User: The target is the cyanophage baseplate Pam3 plug gp18 domain-containing protein, from unclassified Caudoviricetes.

Target sequence: MITDDTDVWYIIKLALFNNLNYYNDVVIDGISCRFTFEYNERVGTRYLSIVTASGTVLLSQTPLFKEHELYLDVNADLIGIHECMIKLVKLDNLIDDDLLNWSDNYIIYIKGVFDDVYEDYLDLKKSLVI

Starting nanobody, numbered sequentially along the chain: QVQLVETGGGLVQAGGSLRLSCATSGFTFEYRNMGWYRQAPGKERELVASINPDEKAKYADSVKGRFTISRDNAKNTISLEMNSLKPDDTAVYYCNIVRPRPSRPDNWGQGTQVTVSS

Predicted structure:
Amino acid sequence: MITDDTDVWYIIKLALFNNLNYYNDVVIDGISCRFTFEYNERVGTRYLSIVTASGTVLLSQTPLFKEHELYLDVNADLIGIHECMIKLVKLDNLIDDDLLNWSDNYIIYIKGVFDDVYEDYLDLKKSLVI
Amino acid sequence: QVQLVETGGGLVQAGGSLRLSCATSGFTFEYRNMGWYRQAPGKERELVASINPDEKAKYADSVKGRFTISRDNAKNTISLEMNSLKPDDTAVYYCNIVRPRPSRPDNWGQGTQVTVSS
Repeated sequence: MITDDTDVWYIIKLALFNNLNYYNDVVIDGISCRFTFEYNERVGTRYLSIVTASGTVLLSQTPLFKEHELYLDVNADLIGIHECMIKLVKLDNLIDDDLLNWSDNYIIYIKGVFDDVYEDYLDLKKSLVI
Repeated sequence: QVQLVETGGGLVQAGGSLRLSCATSGFTFEYRNMGWYRQAPGKERELVASINPDEKAKYADSVKGRFTISRDNAKNTISLEMNSLKPDDTAVYYCNIVRPRPSRPDNWGQGTQVTVSS
């Protein structure tokens, strides 16, 4: 009866703000993370850093490109944040690729595997165990 | 720590209706696929309904069309509307996070007894 991607995967959709530099606190699978956004005028690109409340660095000043999948640092896996992908997703509208005024045109999409099912997830993938 | 509290069970005649409710805490409710399970004496616990974060529900064949699961992400609760109850629906009903292997998590509530008499 019941097998659903949401038994295994979480999805977080994070709204964006037009401030040049700002942060949000985001809870990923029970772990408090600070997402810090910085705008670089020279490049015209926004950068993301992610540090947990405990001080673990998950992403360090990484440029955000449209539709590009970013995977968190190996330290994320060690603290129970597994296969976590972050993507800057353009919303379905016809106006503006501008990363300066991005709040109406983009979101951050975060997808990962719940820690409490990660062992079962690996088994289900039928990796090289057999 | 995950906590799950089931309420709303009782004794009802066949053909009757009941509404179960589950209060949850200790986890990020809005991200989880949630479900109602039941366990009759001498039988294994079985999942009868689930509802994902997008409010899409799935049902066991034995309850499809009679049971309706819903969730309230603002209150961190799920509910089960049970209609056209049959004696075979008699069981202790439990709510929980839906996981690929139910035997891993140990965070079950006390459940709520539903008894359907003829």

All structures and binding outcomes here are computational estimates, and none has been measured.

What happens when the binder's threonine 28 goes to serine, arginine 101 to asparagine and arginine 104 to lysine?

Advisor: Computed binding goes up sharply, and this variant becomes the current lead. Originally, Arg101 and Arg104 in the binder's CDR3 loop both form salt bridges with target Asp120, and Arg101 also pairs with Asp123. Now Asn101 only grazes Asp120, while Lys104 rests against it and bridges to both Glu119 and Asp120. In CDR1, Ser28 brushes target Gly30. This comparison alone cannot divide the credit among the mutations.

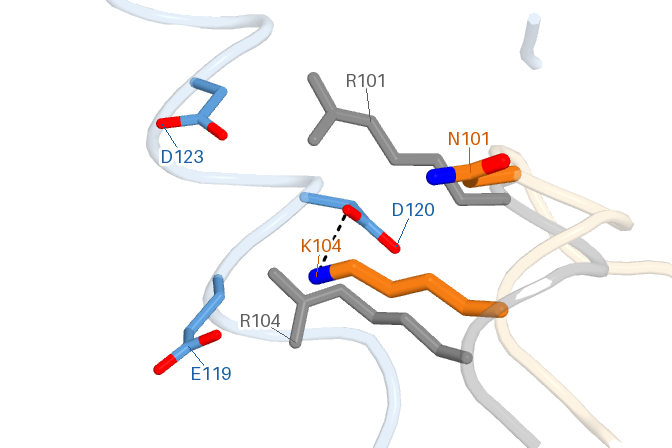
Arginine 104 to lysine and arginine 101 to asparagine, with old side chains gray, new ones orange, and target Glu119, Asp120 and Asp123 blue. Each close-up shows one of several predicted models, with close polar atoms joined by dashes; only those that persist from model to model count as bonds in the text.

User: From that lead, what about tyrosine 31 to glutamate, asparagine 33 to isoleucine and asparagine 52 to tyrosine?

Advisor: The variant is predicted to bind far more weakly, so the lead stays. In the lead, Tyr31 lies against target Ile12, Asn33 hydrogen-bonds to target Asp7, and Asn52 in CDR2 hydrogen-bonds to target Asp4. The variant cannot be placed reliably, but adding charge beside a hydrophobic residue and removing both amides are plausible costs.

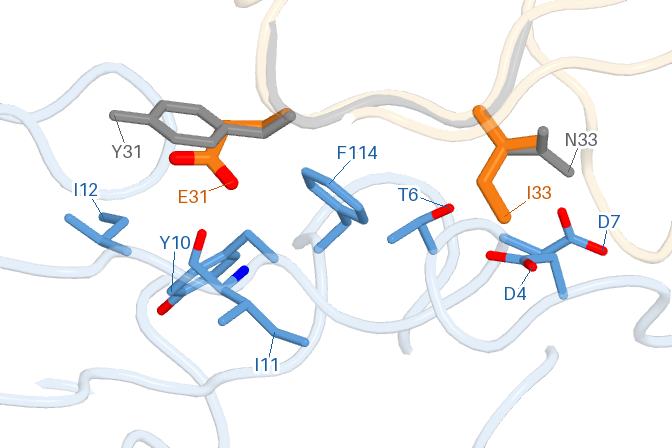
Tyrosine 31 to glutamate and asparagine 33 to isoleucine, overlaid on the earlier pose near target Thr6, Asp7 and Ile12.

User: How does asparagine 101 to phenylalanine fare?

Advisor: It is far inferior by the score and is dropped. Asn101 makes light contact with target Asp120, whereas Phe101 finds no stable partner. Binder Ser103 gains a hydrogen bond to Asp120, but Lys104 loses its salt bridges to Glu119 and Asp120. The ring may disturb how the loop presents that lysine.

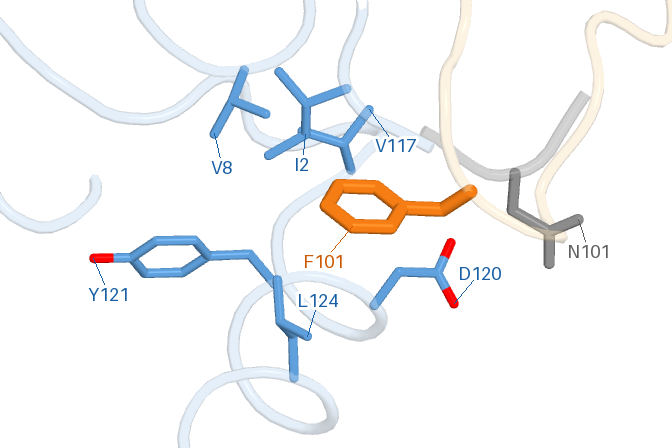
Asparagine 101 to phenylalanine, with target Val117, Asp120, Tyr121 and Leu124.

User: And tyrosine 31 to arginine?

Advisor: Computed binding goes down steeply, and the lead keeps Tyr31. No trustworthy arrangement emerges for the variant. Since the tyrosine ring sits against target Ile12, I infer that a charged group suits this nonpolar spot poorly.

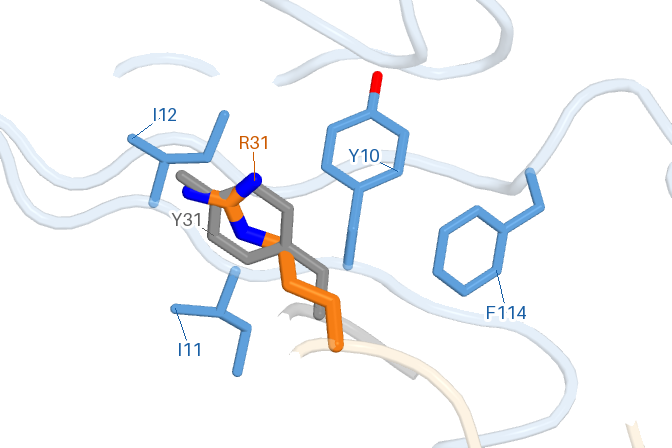
Tyrosine 31 to arginine beside target Tyr10, Ile11, Ile12 and Phe114.

User: What about valine 98 to isoleucine, arginine 99 to glycine and lysine 104 to tyrosine?

Advisor: This combination is predicted to bind much more weakly and is set aside. The lead's Val98 skims target Thr3 and Asp7, while its Arg99 pairs with Asp116 and leans on Val117. The variant's placement is uncertain, but without Arg99 and Lys104, CDR3 lacks the positive charges that meet this acidic stretch.

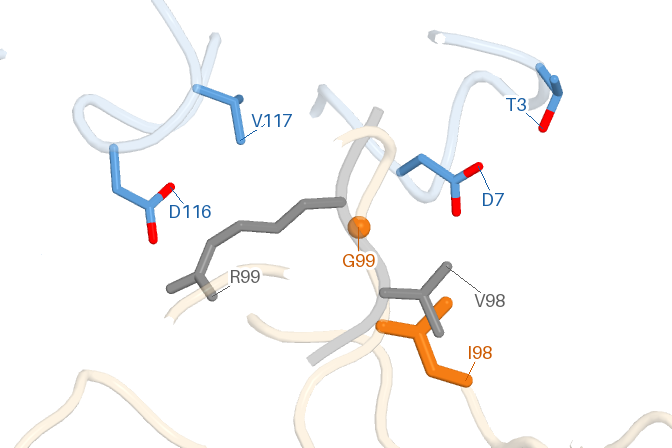
Arginine 99 to glycine and valine 98 to isoleucine, with target Thr3, Asp7, Asp116 and Val117.

User: Suppose tyrosine 31 goes to glycine, asparagine 52 to glycine and proline 100 to alanine.

Advisor: Computed binding falls a long way, leaving the lead unchanged. Its Pro100 nestles against target Ile2, Asp7 and Val117 and shares a backbone hydrogen bond with Met1. The variant docks differently: Ala100 and Gly52 hold no lasting contacts, and Gly31 just reaches target Gly30 and Ile31. Lost surface and floppier loops could both contribute.

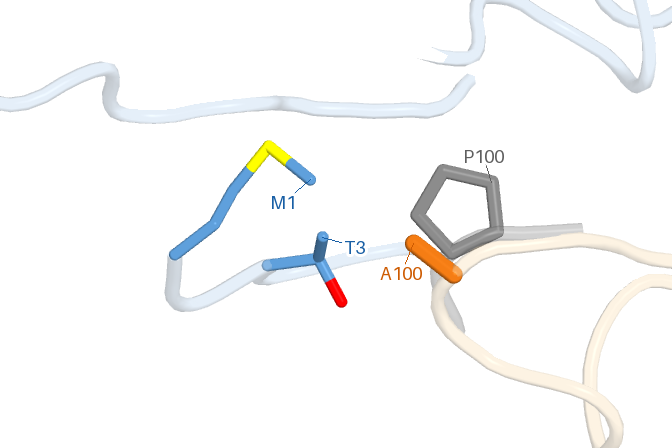
Proline 100 to alanine near target Met1 and Thr3, with the old binder overlaid on the new pose.

User: What comes of arginine 32 to serine, arginine 99 to glutamine and asparagine 101 to aspartate?

Advisor: The variant is inferior by the score, so the lead holds. Binder Arg32 and Arg99 both form salt bridges with target Asp116, and Arg32 also lies against Phe114. After mutation the binder sits differently, with Ser32 and Asp101 unengaged and Gln99 brushing target Arg42. The more negative charge probably suits this acidic site less well.

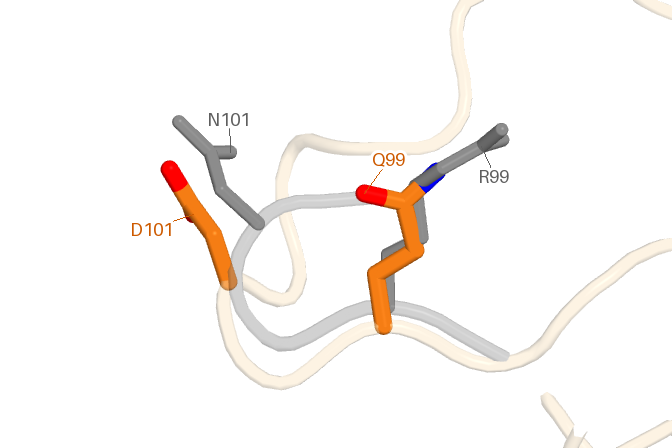
Arginine 99 to glutamine and asparagine 101 to aspartate, with the old binder overlaid on the new pose and no target residue near enough to draw.

User: What does proline 53 to histidine do?

Advisor: It sends computed binding down sharply, and Pro53 stays. This CDR2 proline rests against target Thr6, while the histidine variant has no dependable docking. Histidine may be too bulky here, or the loop may need proline's rigidity.

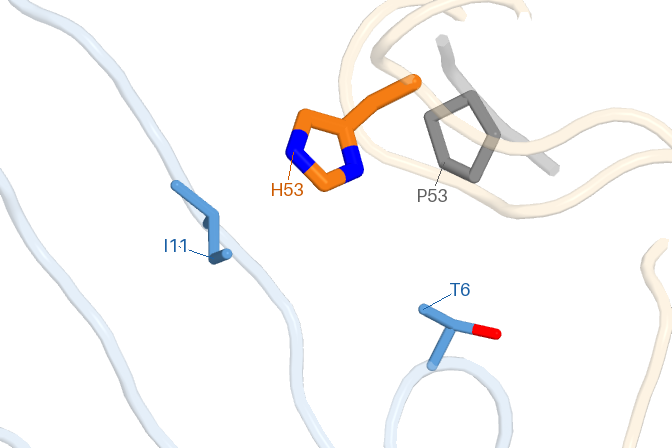
Proline 53 to histidine beside target Thr6 and Ile11.

User: What if asparagine 101 goes back to arginine?

Advisor: The variant is predicted to bind far more weakly, so Asn101 is retained. Where asparagine hardly meets target Asp120, Arg101 regains salt bridges to Asp120 and Asp123, but binder Lys104 loses its own to Glu119 and Asp120. The two positive side chains may compete for one acidic patch. A residue can gain contacts while the design as a whole loses.

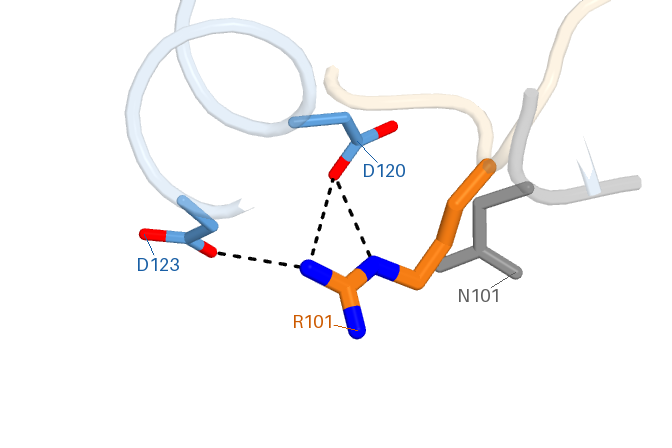
Asparagine 101 to arginine, with target Asp120 and Asp123.

User: How about tyrosine 31 to arginine, asparagine 101 to arginine and lysine 104 to serine?

Advisor: That is far inferior by the score and is not kept. Its contacts cannot be read with confidence. Each arginine is already unfavorable alone, and serine cannot reproduce Lys104's salt bridges to target Glu119 and Asp120.

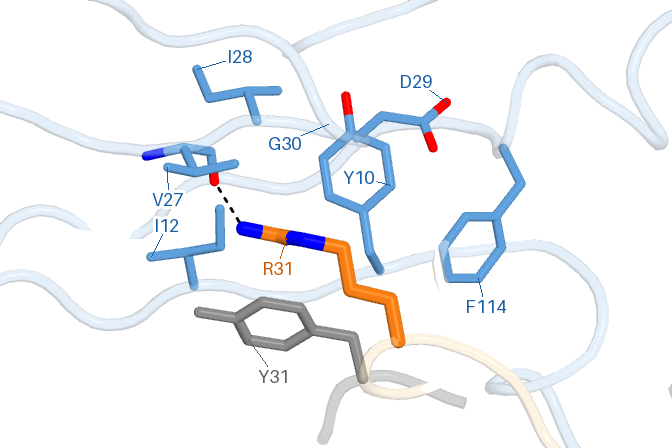
Tyrosine 31 to arginine, with target Tyr10, Ile12, Asp29 and Phe114.

User: And valine 98 to isoleucine by itself?

Advisor: Computed binding drops greatly, so Val98 remains. Valine has only glancing contact with target Thr3 and Asp7, and the variant yields no reliable complex. Those contacts do not explain so large a loss, though there may be little room for an extra carbon.

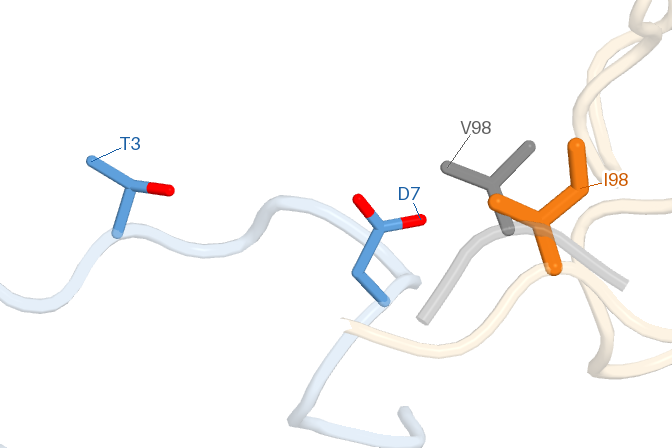
Valine 98 to isoleucine beside target Thr3 and Asp7.

User: What about tyrosine 31 to leucine?

Advisor: This variant is predicted to bind more tightly and becomes the current lead. Leu31 keeps tyrosine's contact with target Ile12 and adds Tyr10. Elsewhere, binder Asn33 settles against target Asp4, while Lys104 gives up its bridge to Glu119. A compact hydrophobic side chain seems to fit this patch better, consistent with the poor showing of variants carrying arginine, glutamate or glycine here.

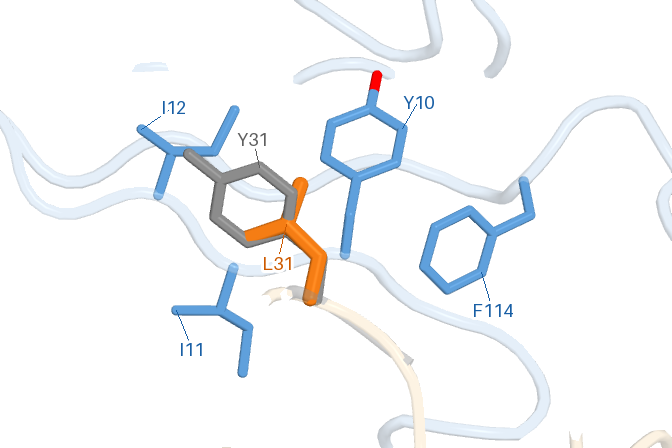
Tyrosine 31 to leucine beside target Tyr10, Ile11, Ile12 and Phe114.

User: From there, what of leucine 31 to tyrosine, proline 53 to valine and asparagine 101 to arginine?

Advisor: Computed binding goes down heavily, and the lead stands. Tyr31 meets target Ile12 and Phe114 but not Tyr10, and Val53 loses proline's contact with Thr6. Arg101 pairs with target Asp123 and presses against Asp120, where binder Lys104 no longer rests. Both reversions undo favorable mutations, so valine's share is unclear.

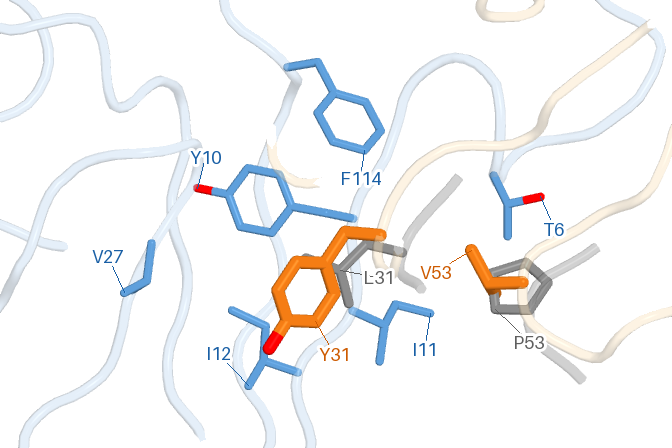
Leucine 31 to tyrosine and proline 53 to valine, with target Thr6, Tyr10, Ile12 and Phe114.

User: And leucine 31 to tyrosine with asparagine 33 to serine and arginine 99 to asparagine?

Advisor: The result is far inferior by the score and is discarded. No convincing pose appears. Besides giving up leucine, the variant shortens Asn33, which touches target Asp4 and Thr6 and hydrogen-bonds to Asp7, and removes the charge that Arg99 offers target Asp116. Any of these could matter.

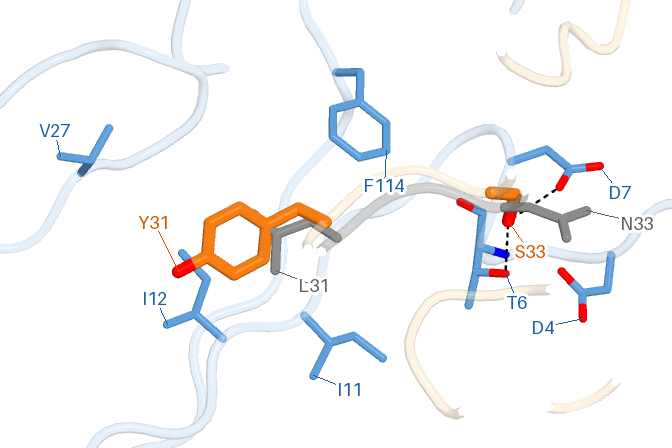
Asparagine 33 to serine and leucine 31 to tyrosine, with target Asp4, Thr6, Asp7 and Ile12.

User: How does lysine 104 to tyrosine do alone?

Advisor: It is predicted to bind much more weakly, so Lys104 stays. Lysine lies along target Asp120 and pairs with its charge, whereas tyrosine merely grazes Asp116. Binder Asn33 and Val98 also lose their packing against target Asp4 and Asp7, respectively. This suggests that a positive charge here helps seat the wider interface.

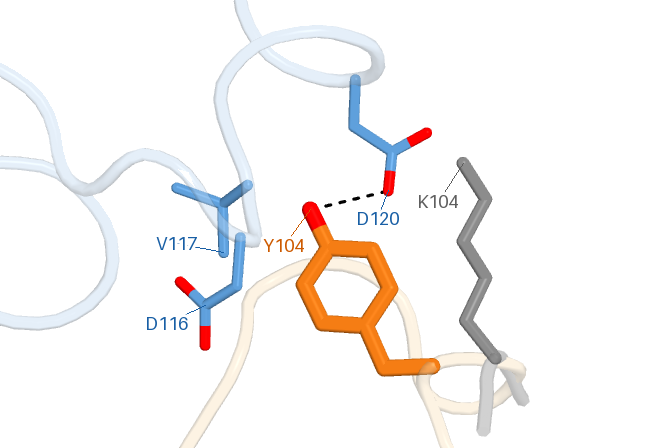
Lysine 104 to tyrosine, with target Asp116, Val117 and Asp120.

User: What about asparagine 101 to aspartate?

Advisor: Computed binding declines sharply, and the lead keeps asparagine. Neutral Asn101 lightly touches target Met1 and Asp120. Aspartate has nearly the same shape but puts a negative charge close to Asp120, making repulsion the likely cause. Binder Asn33 also loses its contact with target Asp4.

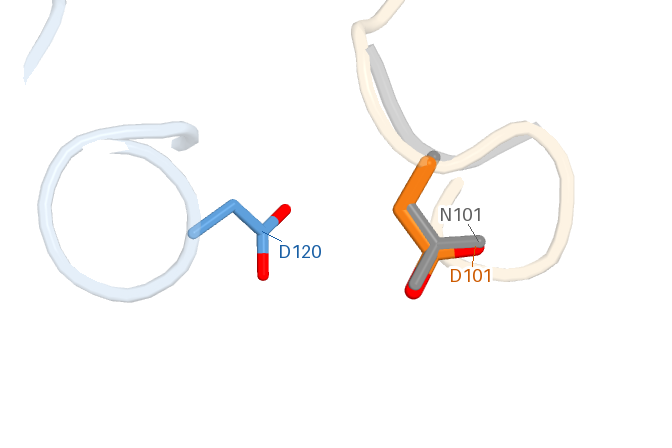
Asparagine 101 to aspartate beside target Asp120.

User: Suppose asparagine 52 goes to glycine, proline 100 to threonine and asparagine 101 to alanine.

Advisor: By the score this is far inferior, and the lead is unchanged. The binder shifts, and Gly52 loses the hydrogen bond to target Asp4. Proline's contacts give way to backbone hydrogen bonds from Thr100 and Ala101 to target Asp7. Binder Asn33 trades its usual contacts for a hydrogen bond to Thr6, and Ser28 engages target Asp29. The new bonds apparently do not make up for the original fit.

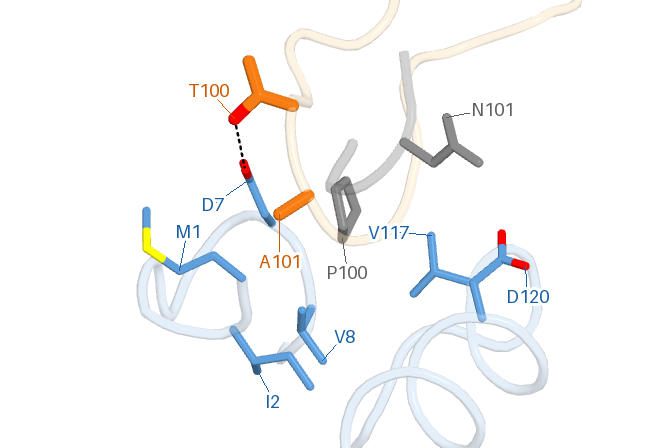
Proline 100 to threonine and asparagine 101 to alanine, with target Met1, Ile2, Asp7, Val117 and Asp120.

User: What happens with arginine 32 to tyrosine, arginine 99 to histidine and proline 100 to arginine?

Advisor: The variant is predicted to bind far more weakly and is not adopted. It takes another pose, in which Tyr32 and His99 hydrogen-bond to target Val27 and Asp29, respectively, instead of pairing with Asp116. Arg100 takes over target Asp116 and Phe114 and bonds to the backbone of Thr6 and Asp7. That seems a poor substitute for the original arginines and proline, though their effects cannot be separated.

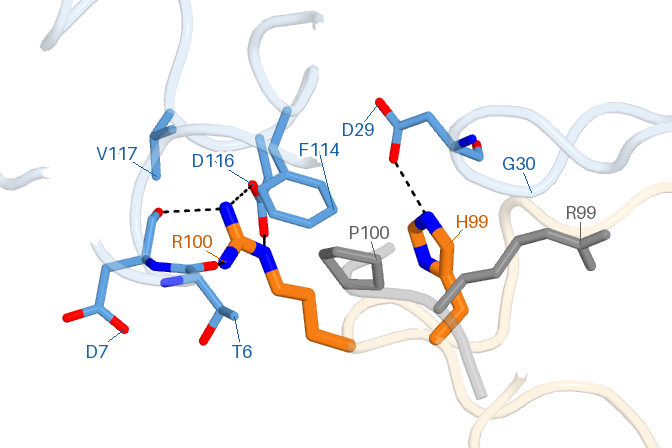
Proline 100 to arginine and arginine 99 to histidine near target Asp7, Asp29, Phe114 and Asp116, with the old binder overlaid on the new pose.

User: Which design is best overall, and what does this target want from a binder?

Advisor: The best is the current lead, carrying threonine 28 to serine, tyrosine 31 to leucine, arginine 101 to asparagine and arginine 104 to lysine. It is predicted to bind far more tightly than the starting nanobody, with a confidently modelled interface.

Final sequence: QVQLVETGGGLVQAGGSLRLSCATSGFSFELRNMGWYRQAPGKERELVASINPDEKAKYADSVKGRFTISRDNAKNTISLEMNSLKPDDTAVYYCNIVRPNPSKPDNWGQGTQVTVSS

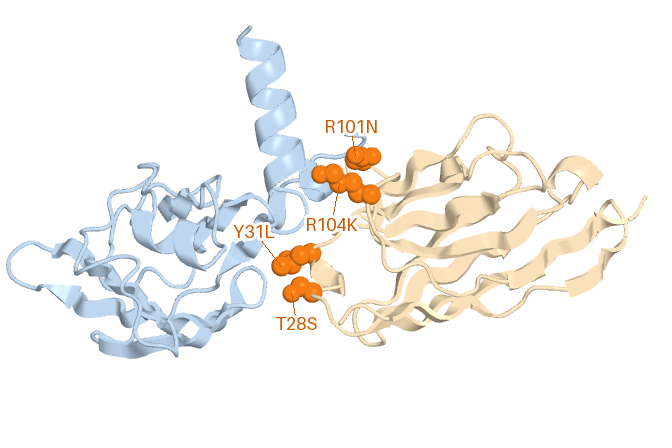
The whole final complex, with the target pale blue, the binder pale orange and side chains that differ from the start as orange spheres.

The predictions favor positive side chains facing the target's acidic stretch: binder Arg32 and Arg99 at Asp116, and Lys104 at Asp120. Nearby, binder position 101 does best with neutral asparagine, despite making little contact. Position 31 favors hydrophobic leucine against target Tyr10 and Ile12. The separate value of Ser28, or of lysine over arginine at 104, remains unresolved.

Along the target's N-terminal segment, the models favor hydrogen-bonding side chains, with binder Asn33 meeting Asp7, Asn52 meeting Asp4 and Lys58 reaching the backbone of Thr3. The binder's compact Pro53, Val98 and Pro100 supply close packing. Support for positions 32, 33, 52, 99 and 100 comes only from contacts and combined mutations, and Lys58 is never varied.

The predictions argue against charge at binder position 31, larger residues at 53 or 98, arginine, aspartate or phenylalanine at 101, and removing the positive charges that meet target Asp116 and Asp120.